Reading the interface of a minibinder for Stage II sporulation protein AA

The target is Stage II sporulation protein AA, the anti-sigma F factor antagonist, from Clostridiaceae. The binder is an 84-residue minibinder. All structures here are computed, so every effect on binding is a prediction and not a measurement.

Target sequence: MNYIIQEKQLTFYLAQNPTATNVNTFLQYMYQVLDSKELINEVIIDFDEVQYVDSTGITFLIGLYRHLARGDRKMRITNAKKEIMDLFEIVNLTELFQVNK

Starting design: HHHSEEELERIFIELAIEFQKAVFEFLEEDEGGDDPGFKALLRDLLPKFEELLEALEEQDDPSARKMVRVIRMAIEILRDLLQQ

Modelled complex:
Amino acid sequence: MNYIIQEKQLTFYLAQNPTATNVNTFLQYMYQVLDSKELINEVIIDFDEVQYVDSTGITFLIGLYRHLARGDRKMRITNAKKEIMDLFEIVNLTELFQVNK
Amino acid sequence: HHHSEEELERIFIELAIEFQKAVFEFLEEDEGGDDPGFKALLRDLLPKFEELLEALEEQDDPSARKMVRVIRMAIEILRDLLQQ
């Protein structure tokens, strides 16, 4: 997983599908990166390489959103494929995660 | 001939709204759901989704496949939140 910082915005590029096998590793890495970046006020999760998300992946995103919101940081998702957009719409999370905005 | 497709869609929409409320309550909690009221909400909601899933699977209607997939996902998310 790579990241880029532009002004106060940090983008994480997911290189793997967020599933039960890897979301804990994602969280630990993201928290370590963000702990040293106090000026960041918006986090973008790029889904361009993501083909699949399971329920644990969705729960991971919900937990990440809550963690960021406690620190007054915004979260949004970009480049999600249609199938993944459909999942977010159905569970009514598209607006919460600002998907493809 | 247990439920009309329109009736099941209405129940689905109502449960989707309740699911969104449960996620919102989770987002407002300090420490991931040790609040007895929040866990009680999730425990009440989970069997309603399970019942809807059974009704949709009984119909074996191809047009309901998207709803079935969503309901299965919602059930797993609710179980994950209850484990927090």

The binder meets a mostly helical surface through its helices 1 and 3. On helix 1, Gln20 hydrogen-bonds to target Asn92, while Val23, Phe26 and Leu27 together cover target Ile62, Tyr65, Arg66 and Leu96. In the following loop, the backbone of Glu29 bonds to target Arg70.

On helix 3, Lys66 forms a salt bridge with target Asp86 and joins Val70 against target Ile90. Met73 lies against target Asp54, Ser55 and Leu87, Glu76 against Ser55, and Ile77 against Ser55 and Ile58.

Edits are always in the binder. Each variant is compared with the reference, the best design so far, which at first is the starting design.

Problem: What happens with M73F/E76M, which puts an aromatic ring and a nonpolar chain on helix 3?

Solution: The pair is predicted to be tolerated, and the reference stays. Both original residues touch target Ser55, but the variant's placement is too uncertain to say what their replacements do.

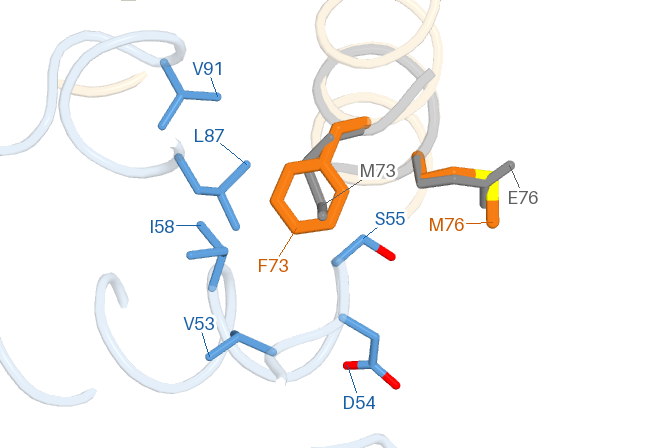
M73F/E76M near target Asp54, Ser55, Ile58 and Leu87, with old side chains gray, new ones orange and target residues blue. In every panel, a dashed line is a polar contact in that particular model; the discussion ignores those that don't recur across predictions.

Problem: How does F26M/D80E fare, with a ring removed from helix 1 and an acid lengthened on helix 3?

Solution: It ranks about level and is not kept. Met26 retains contact with target Arg66 but loses the backbone hydrogen bond to it and the contact with Ile62. Where Asp80 only grazes target Ser55, Thr56 and Thr59, Glu80 hydrogen-bonds to them. Gain and loss may cancel.

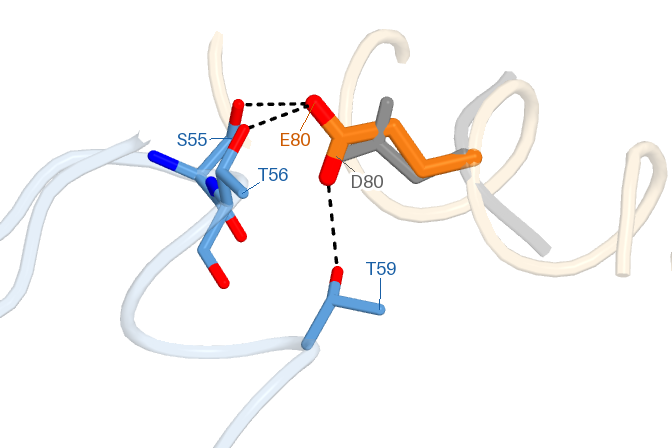
D80E beside target Ser55, Thr56 and Thr59.

Problem: What does R69S/D80S do by replacing charges on helix 3 with serines?

Solution: The calculation is indifferent, and the reference stands. Ser69 gives up a faint contact with target Glu83, and Ser80 only brushes Thr59, so there is probably little to lose. New contacts from binder Val23 to target Leu93 and binder Asp30 to target Arg70 bring no net gain.

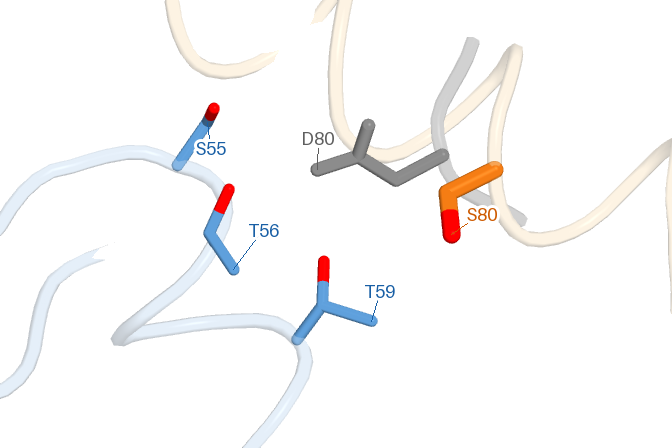
D80S beside target Ser55, Thr56 and Thr59.

Problem: Can the interface accommodate F19I/K66Y/V70I, spread over helices 1 and 3?

Solution: This variant ranks worse and is dropped. Tyrosine cannot reproduce the salt bridge from binder Lys66 to target Asp86, and Ile70 adds bulk where valine meets target Ile90. Phe19 only skims target Val91. With no reliable model of the complex, the cause stays open.

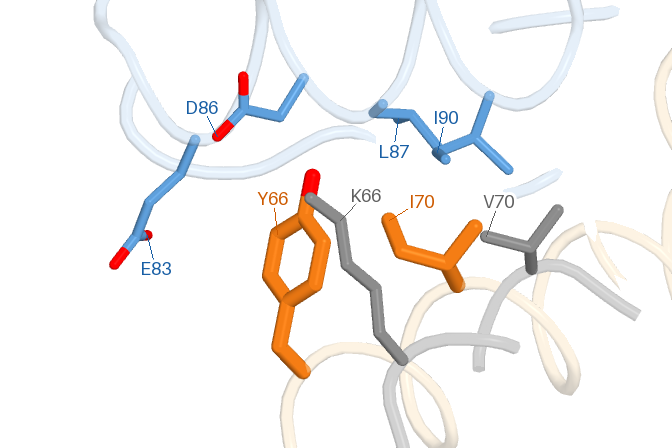
V70I/K66Y near target Glu83, Asp86, Leu87 and Ile90.

Problem: What follows from E29Q/L81R, which neutralizes a loop acid and adds a charge to helix 3?

Solution: The edits are expected to hurt and are discarded. Binder Glu29 bonds to target Arg70 through its backbone, and Leu81 hardly reaches target Thr59. A more positive binder may suit the target's arginines less well, though the variant's position is unresolved.

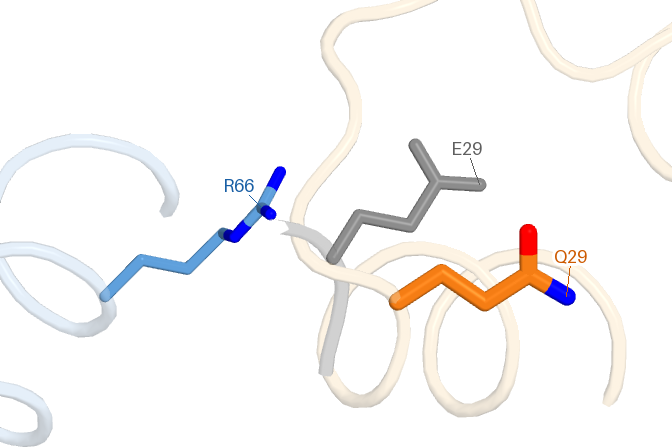
E29Q beside target Arg66.

Problem: How does F19M/Q20T/M73Y, on helices 1 and 3, compare?

Solution: It is disfavored by the calculation and set aside. Threonine may be too short to replace the bond from Gln20 to target Asn92, and tyrosine may fit poorly where Met73 meets target Leu87. Met19 replaces a marginal contact. No dependable structure tests these ideas.

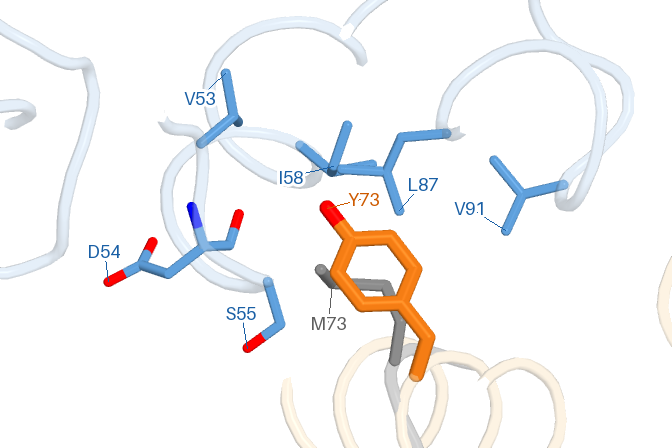
M73Y near target Asp54, Ser55, Ile58 and Leu87.

Problem: What is the effect of F26V/E76Q, shrinking a helix 1 side chain and removing a helix 3 charge?

Solution: The pair is predicted to be damaging and is not retained. Valine offers less surface than Phe26 presents to target Ile62 and Arg66, while Gln76 alters a contact with target Ser55. The variant cannot be placed with confidence, so either could matter.

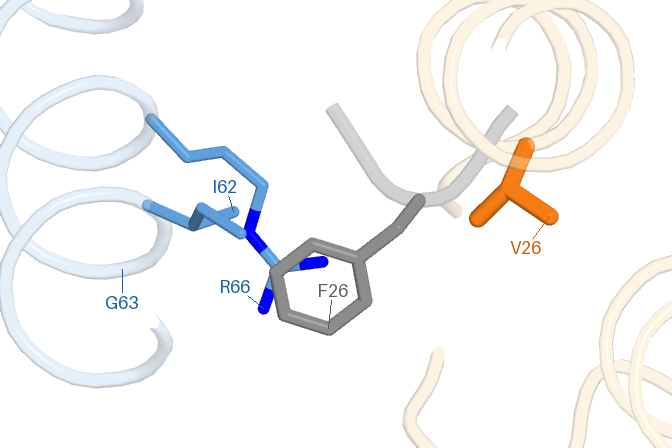
F26V near target Ile62, Gly63 and Arg66, with the variant overlaid on the reference pose.

Problem: What about L27N/R69Y, with a small amide on helix 1 and a ring on helix 3?

Solution: The ranking is essentially unchanged, as is the reference. Leu27 rests against target Tyr65, Arg66 and Leu96, so asparagine might seem costly, whereas binder Arg69 scarcely engages target Glu83. The new arrangement is uncertain, and contacts do not explain the tie.

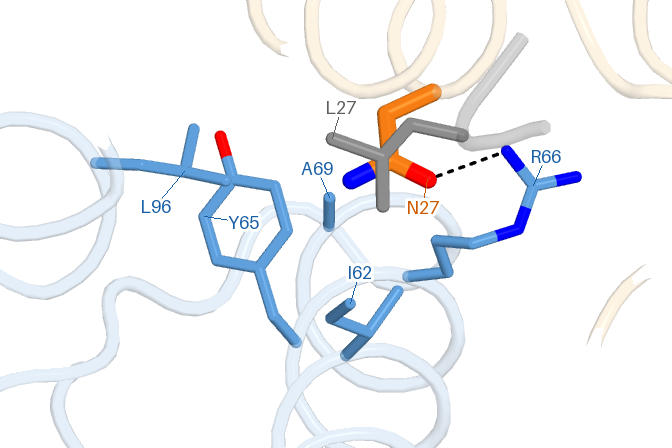
L27N near target Ile62, Tyr65, Arg66 and Leu96.

Problem: Where does Q20I/K66A/L81N, on helices 1 and 3, leave the design?

Solution: It ranks worse, and the reference holds. Binder Ile20 and Ala66 lack the polar groups that pair with target Asn92 and Asp86, while Asn81 changes a slight contact with Thr59. Lost polar pairing is plausible, but no trustworthy pose confirms it.

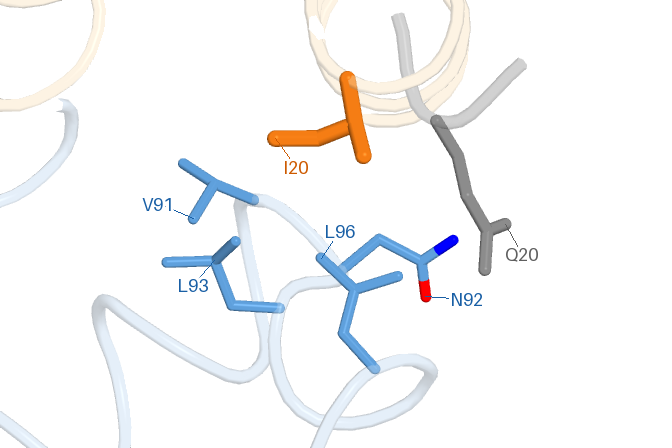
Q20I near target Val91, Asn92, Leu93 and Leu96.

Problem: How do helices 1 and 3 respond to L27Q/D80P?

Solution: The calculation disfavors the pair, which is dropped. Gln27 puts a polar group where leucine meets target Tyr65 and Leu96, although asparagine there is tolerated alongside R69Y. Proline lacks a backbone NH and may disturb helix 3. The docking is too uncertain to decide.

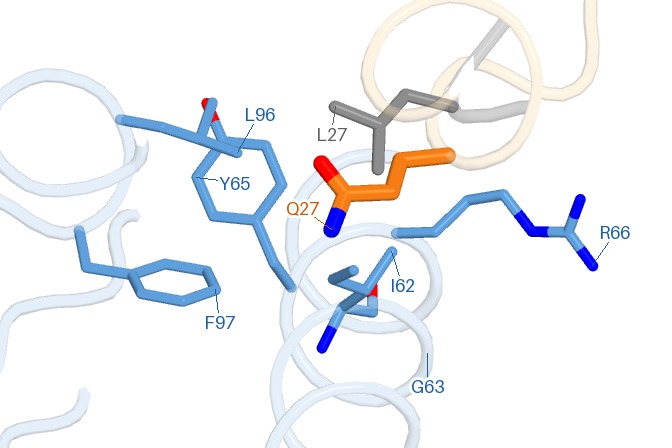
L27Q near target Ile62, Tyr65, Arg66 and Leu96, with the variant superposed on the reference pose.

Problem: What comes of A16T/D80Q, adding a hydroxyl to helix 1 and an amide to helix 3?

Solution: The pair is predicted to be strongly advantageous and becomes the reference. Ala16 has no stable contact, but Thr16 bonds through its backbone to target Asn92. Gln80 lies against target Thr56 and Thr59 and hydrogen-bonds to them, where aspartate only grazes. Its longer amide, able to donate and accept, plausibly suits these hydroxyls.

Binder Val23 also gains target Leu93, while Gln20 loses a bond to Asn92, though it bonds to that residue's backbone in the new reference. Neither edit can be credited alone.

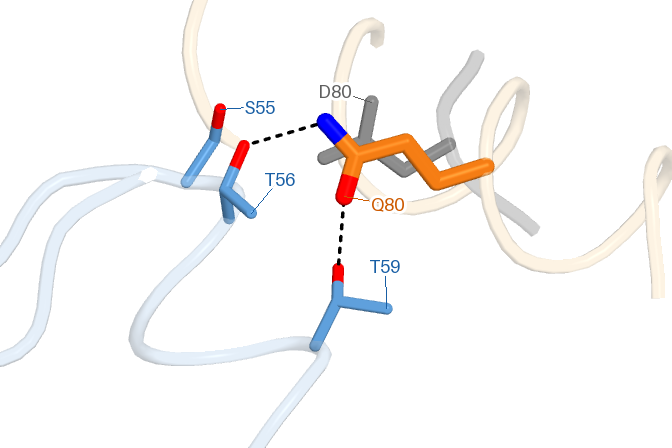
D80Q beside target Ser55, Thr56 and Thr59.

Problem: What does E31Q/Q80R do by removing a loop acid and adding a base to helix 3?

Solution: It ranks far worse and is discarded. Arg80 still touches target Thr56 and Thr59 but loses the hydrogen bond to Thr59. Gln31 loses a faint contact with target Arg70. Poorer bonding geometry or the shift toward positive charge may be responsible.

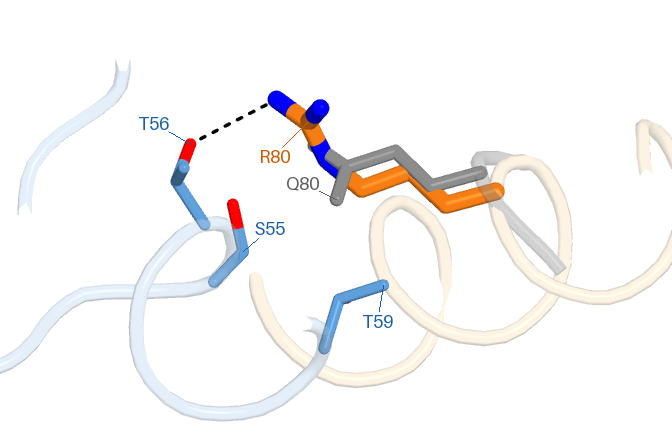
Q80R beside target Ser55, Thr56 and Thr59.

Problem: What happens when F24L/E31A trims side chains in helix 1 and the loop?

Solution: Both together are predicted to be tolerated, with no change of reference. Leu24 only brushes target Leu96, which Phe24 contacts fully, and Ala31 loses the weak contact with target Arg70. These contacts appear peripheral, which also points toward Arg80 as the previous variant's problem.

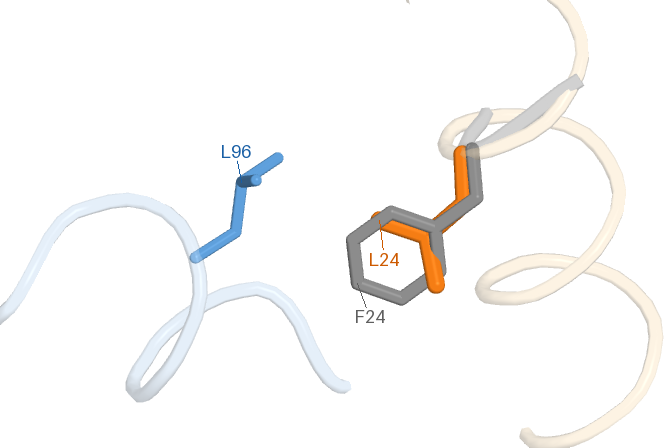
F24L beside target Leu96.

Problem: How does helix 1 take Q20D/V23D/F26W?

Solution: The set is expected to hurt badly and is not kept. Val23 sits against target Ile62 and Leu93, where a charge would probably be costly to bury. Asp20 cannot donate glutamine's hydrogen bond to the backbone of target Asn92, and Trp26 enlarges the ring by target Arg66. Without a credible pose, blame cannot be assigned.

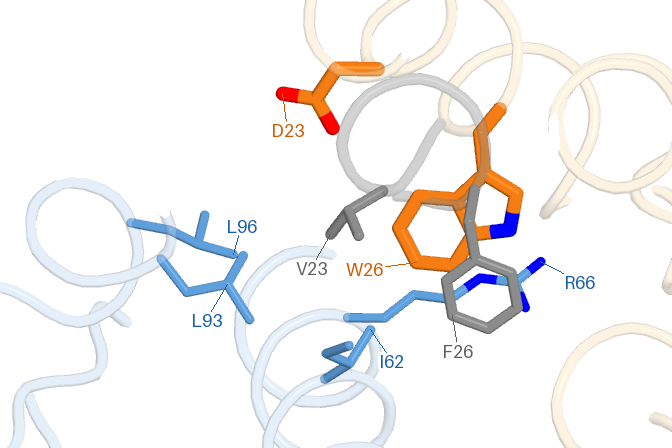
F26W/V23D near target Ile62, Arg66, Leu93 and Leu96, with the variant laid over the reference pose.

Problem: What results from F26L/E76K, a smaller side chain on helix 1 and a charge reversal on helix 3?

Solution: The calculation strongly disfavors it, so the reference remains. Leu26 loses target Ile62 and the backbone bond to Arg66. In this reference Glu76 hydrogen-bonds to target Ser55, whereas Lys76 merely touches it. Both losses may count, and a new contact from binder Leu81 to target Ile62 does not compensate.

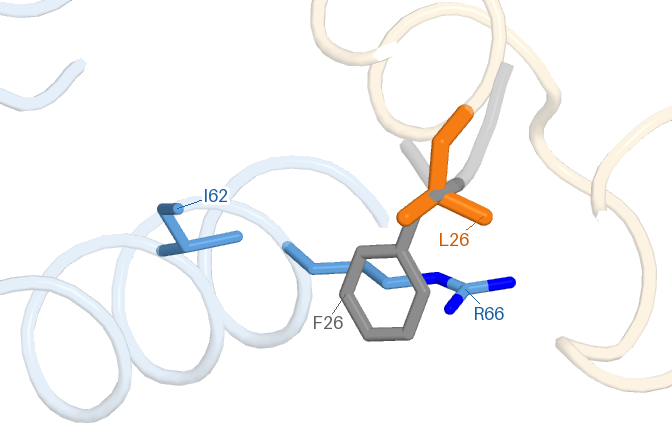
F26L beside target Ile62 and Arg66.

Problem: What about L27I/D30R, which moves a branch point on helix 1 and reverses a loop charge?

Solution: This variant ranks better and becomes the reference. Ile27 meets target Tyr65, Arg66 and Leu96 just as leucine does, and Arg30, like aspartate, hardly touches target Arg70. The contacts do not explain the gain, but added positive charge is evidently not always penalized.

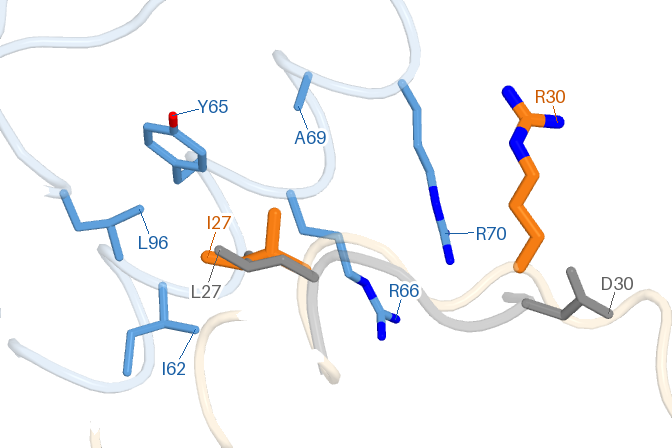
L27I/D30R near target Tyr65, Arg66, Arg70 and Leu96.

Problem: How does helix 3 fare with V70D/E76S/Q80D?

Solution: The edits are predicted to be very damaging and are dropped. Binder Asp70 puts a charge against nonpolar target Ile90. Ser76 loses the bond to target Ser55, and Asp80 bonds to Ser55 but no longer to Thr56 or Thr59. Helix 1 also loses contacts with target Asn92 and Leu93, suggesting a wider disturbance.

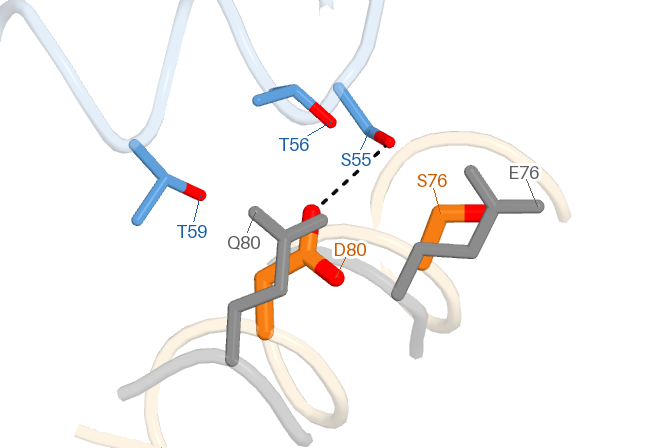
Q80D/E76S beside target Ser55, Thr56 and Thr59.

Problem: What does I17N/F26W, an amide and a larger ring on helix 1, change?

Solution: It is predicted to be neutral and is not adopted. Asn17 hydrogen-bonds to target Asn92, which isoleucine only skims. Trp26 keeps phenylalanine's contacts and adds target Gly63, whose lack of a side chain probably leaves room. Binder Gln80 loses its bond to target Thr59, perhaps offsetting these gains.

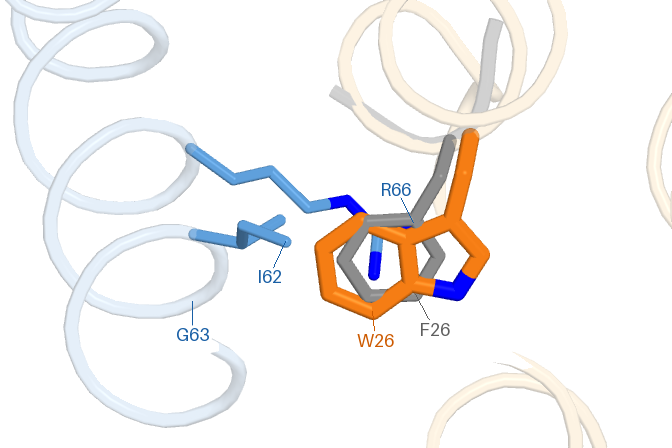
F26W beside target Ile62, Gly63 and Arg66.

Problem: What is the outcome of F26W/E57A/I77V, with an edit on each helix?

Solution: The set is expected to help greatly and becomes the reference. Trp26 again extends to target Gly63. Val77 keeps isoleucine's contacts with target Ser55 and Ile58, and position 57 on binder helix 2 has no stable target contact before or after. Binder Val23 loses target Leu93, and Gln80 loses Thr56. Since tryptophan brings no net gain alongside I17N, the improvement belongs to the combination, and contacts explain little of its size.

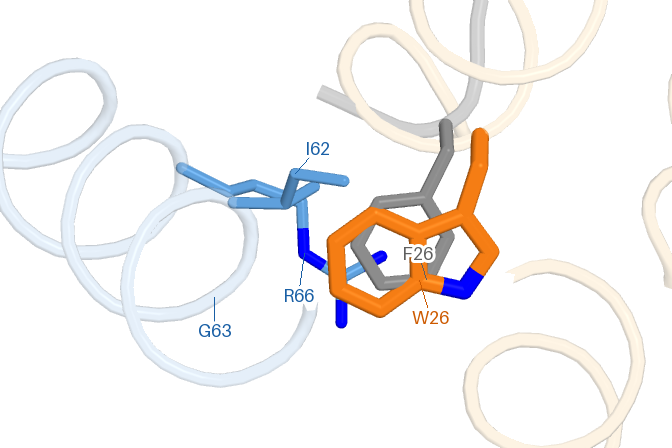
F26W among target Ile62, Gly63 and Arg66.

This variant is the best overall. It carries A16T/F26W/L27I/D30R/E57A/I77V/D80Q, ranks far better than the start, and has a confidently predicted interface.

Final design: HHHSEEELERIFIELTIEFQKAVFEWIEEREGGDDPGFKALLRDLLPKFEELLEALAEQDDPSARKMVRVIRMAIEVLRQLLQQ

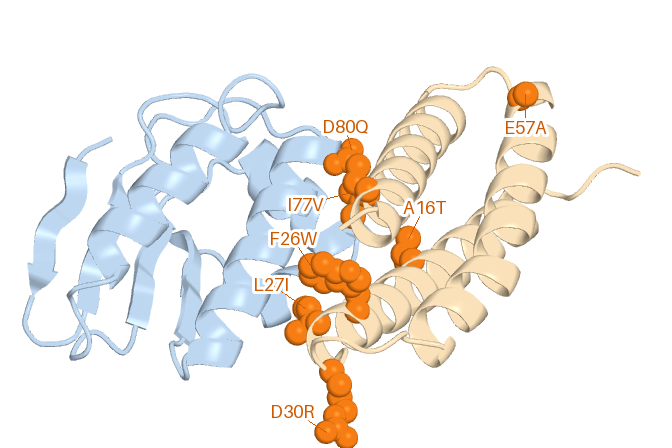
The final complex, with the target pale blue, the binder pale orange and side chains that differ from the start as orange spheres.

The predictions favor a nonpolar core with polar side chains at its edges. On helix 1, Val23, a large aromatic at 26 and a branched aliphatic at 27 cover target Ile62, Gly63, Tyr65, Arg66 and Leu96. Binder Phe12 and Phe19 extend the coverage to target Ile90, Val91 and Leu93. On helix 3, nonpolar Val70, Met73, Val77 and Leu81 meet target Ile90, Leu87, Ile58 and Ile62.

At the edges, the favored design offers Thr16 and Gln20 to target Asn92, and Glu29 for a salt bridge with target Arg66. Binder Glu76 and Gln80 supply long hydrogen-bonding side chains for target Ser55 and Thr59.

Because edits come in groups, the cautions are inferences. The predictions argue against acids at binder positions 23 and 70, valine or leucine at 26, losing glutamine at 20, lysine or serine at 76, and arginine, proline or a return to aspartate at 80.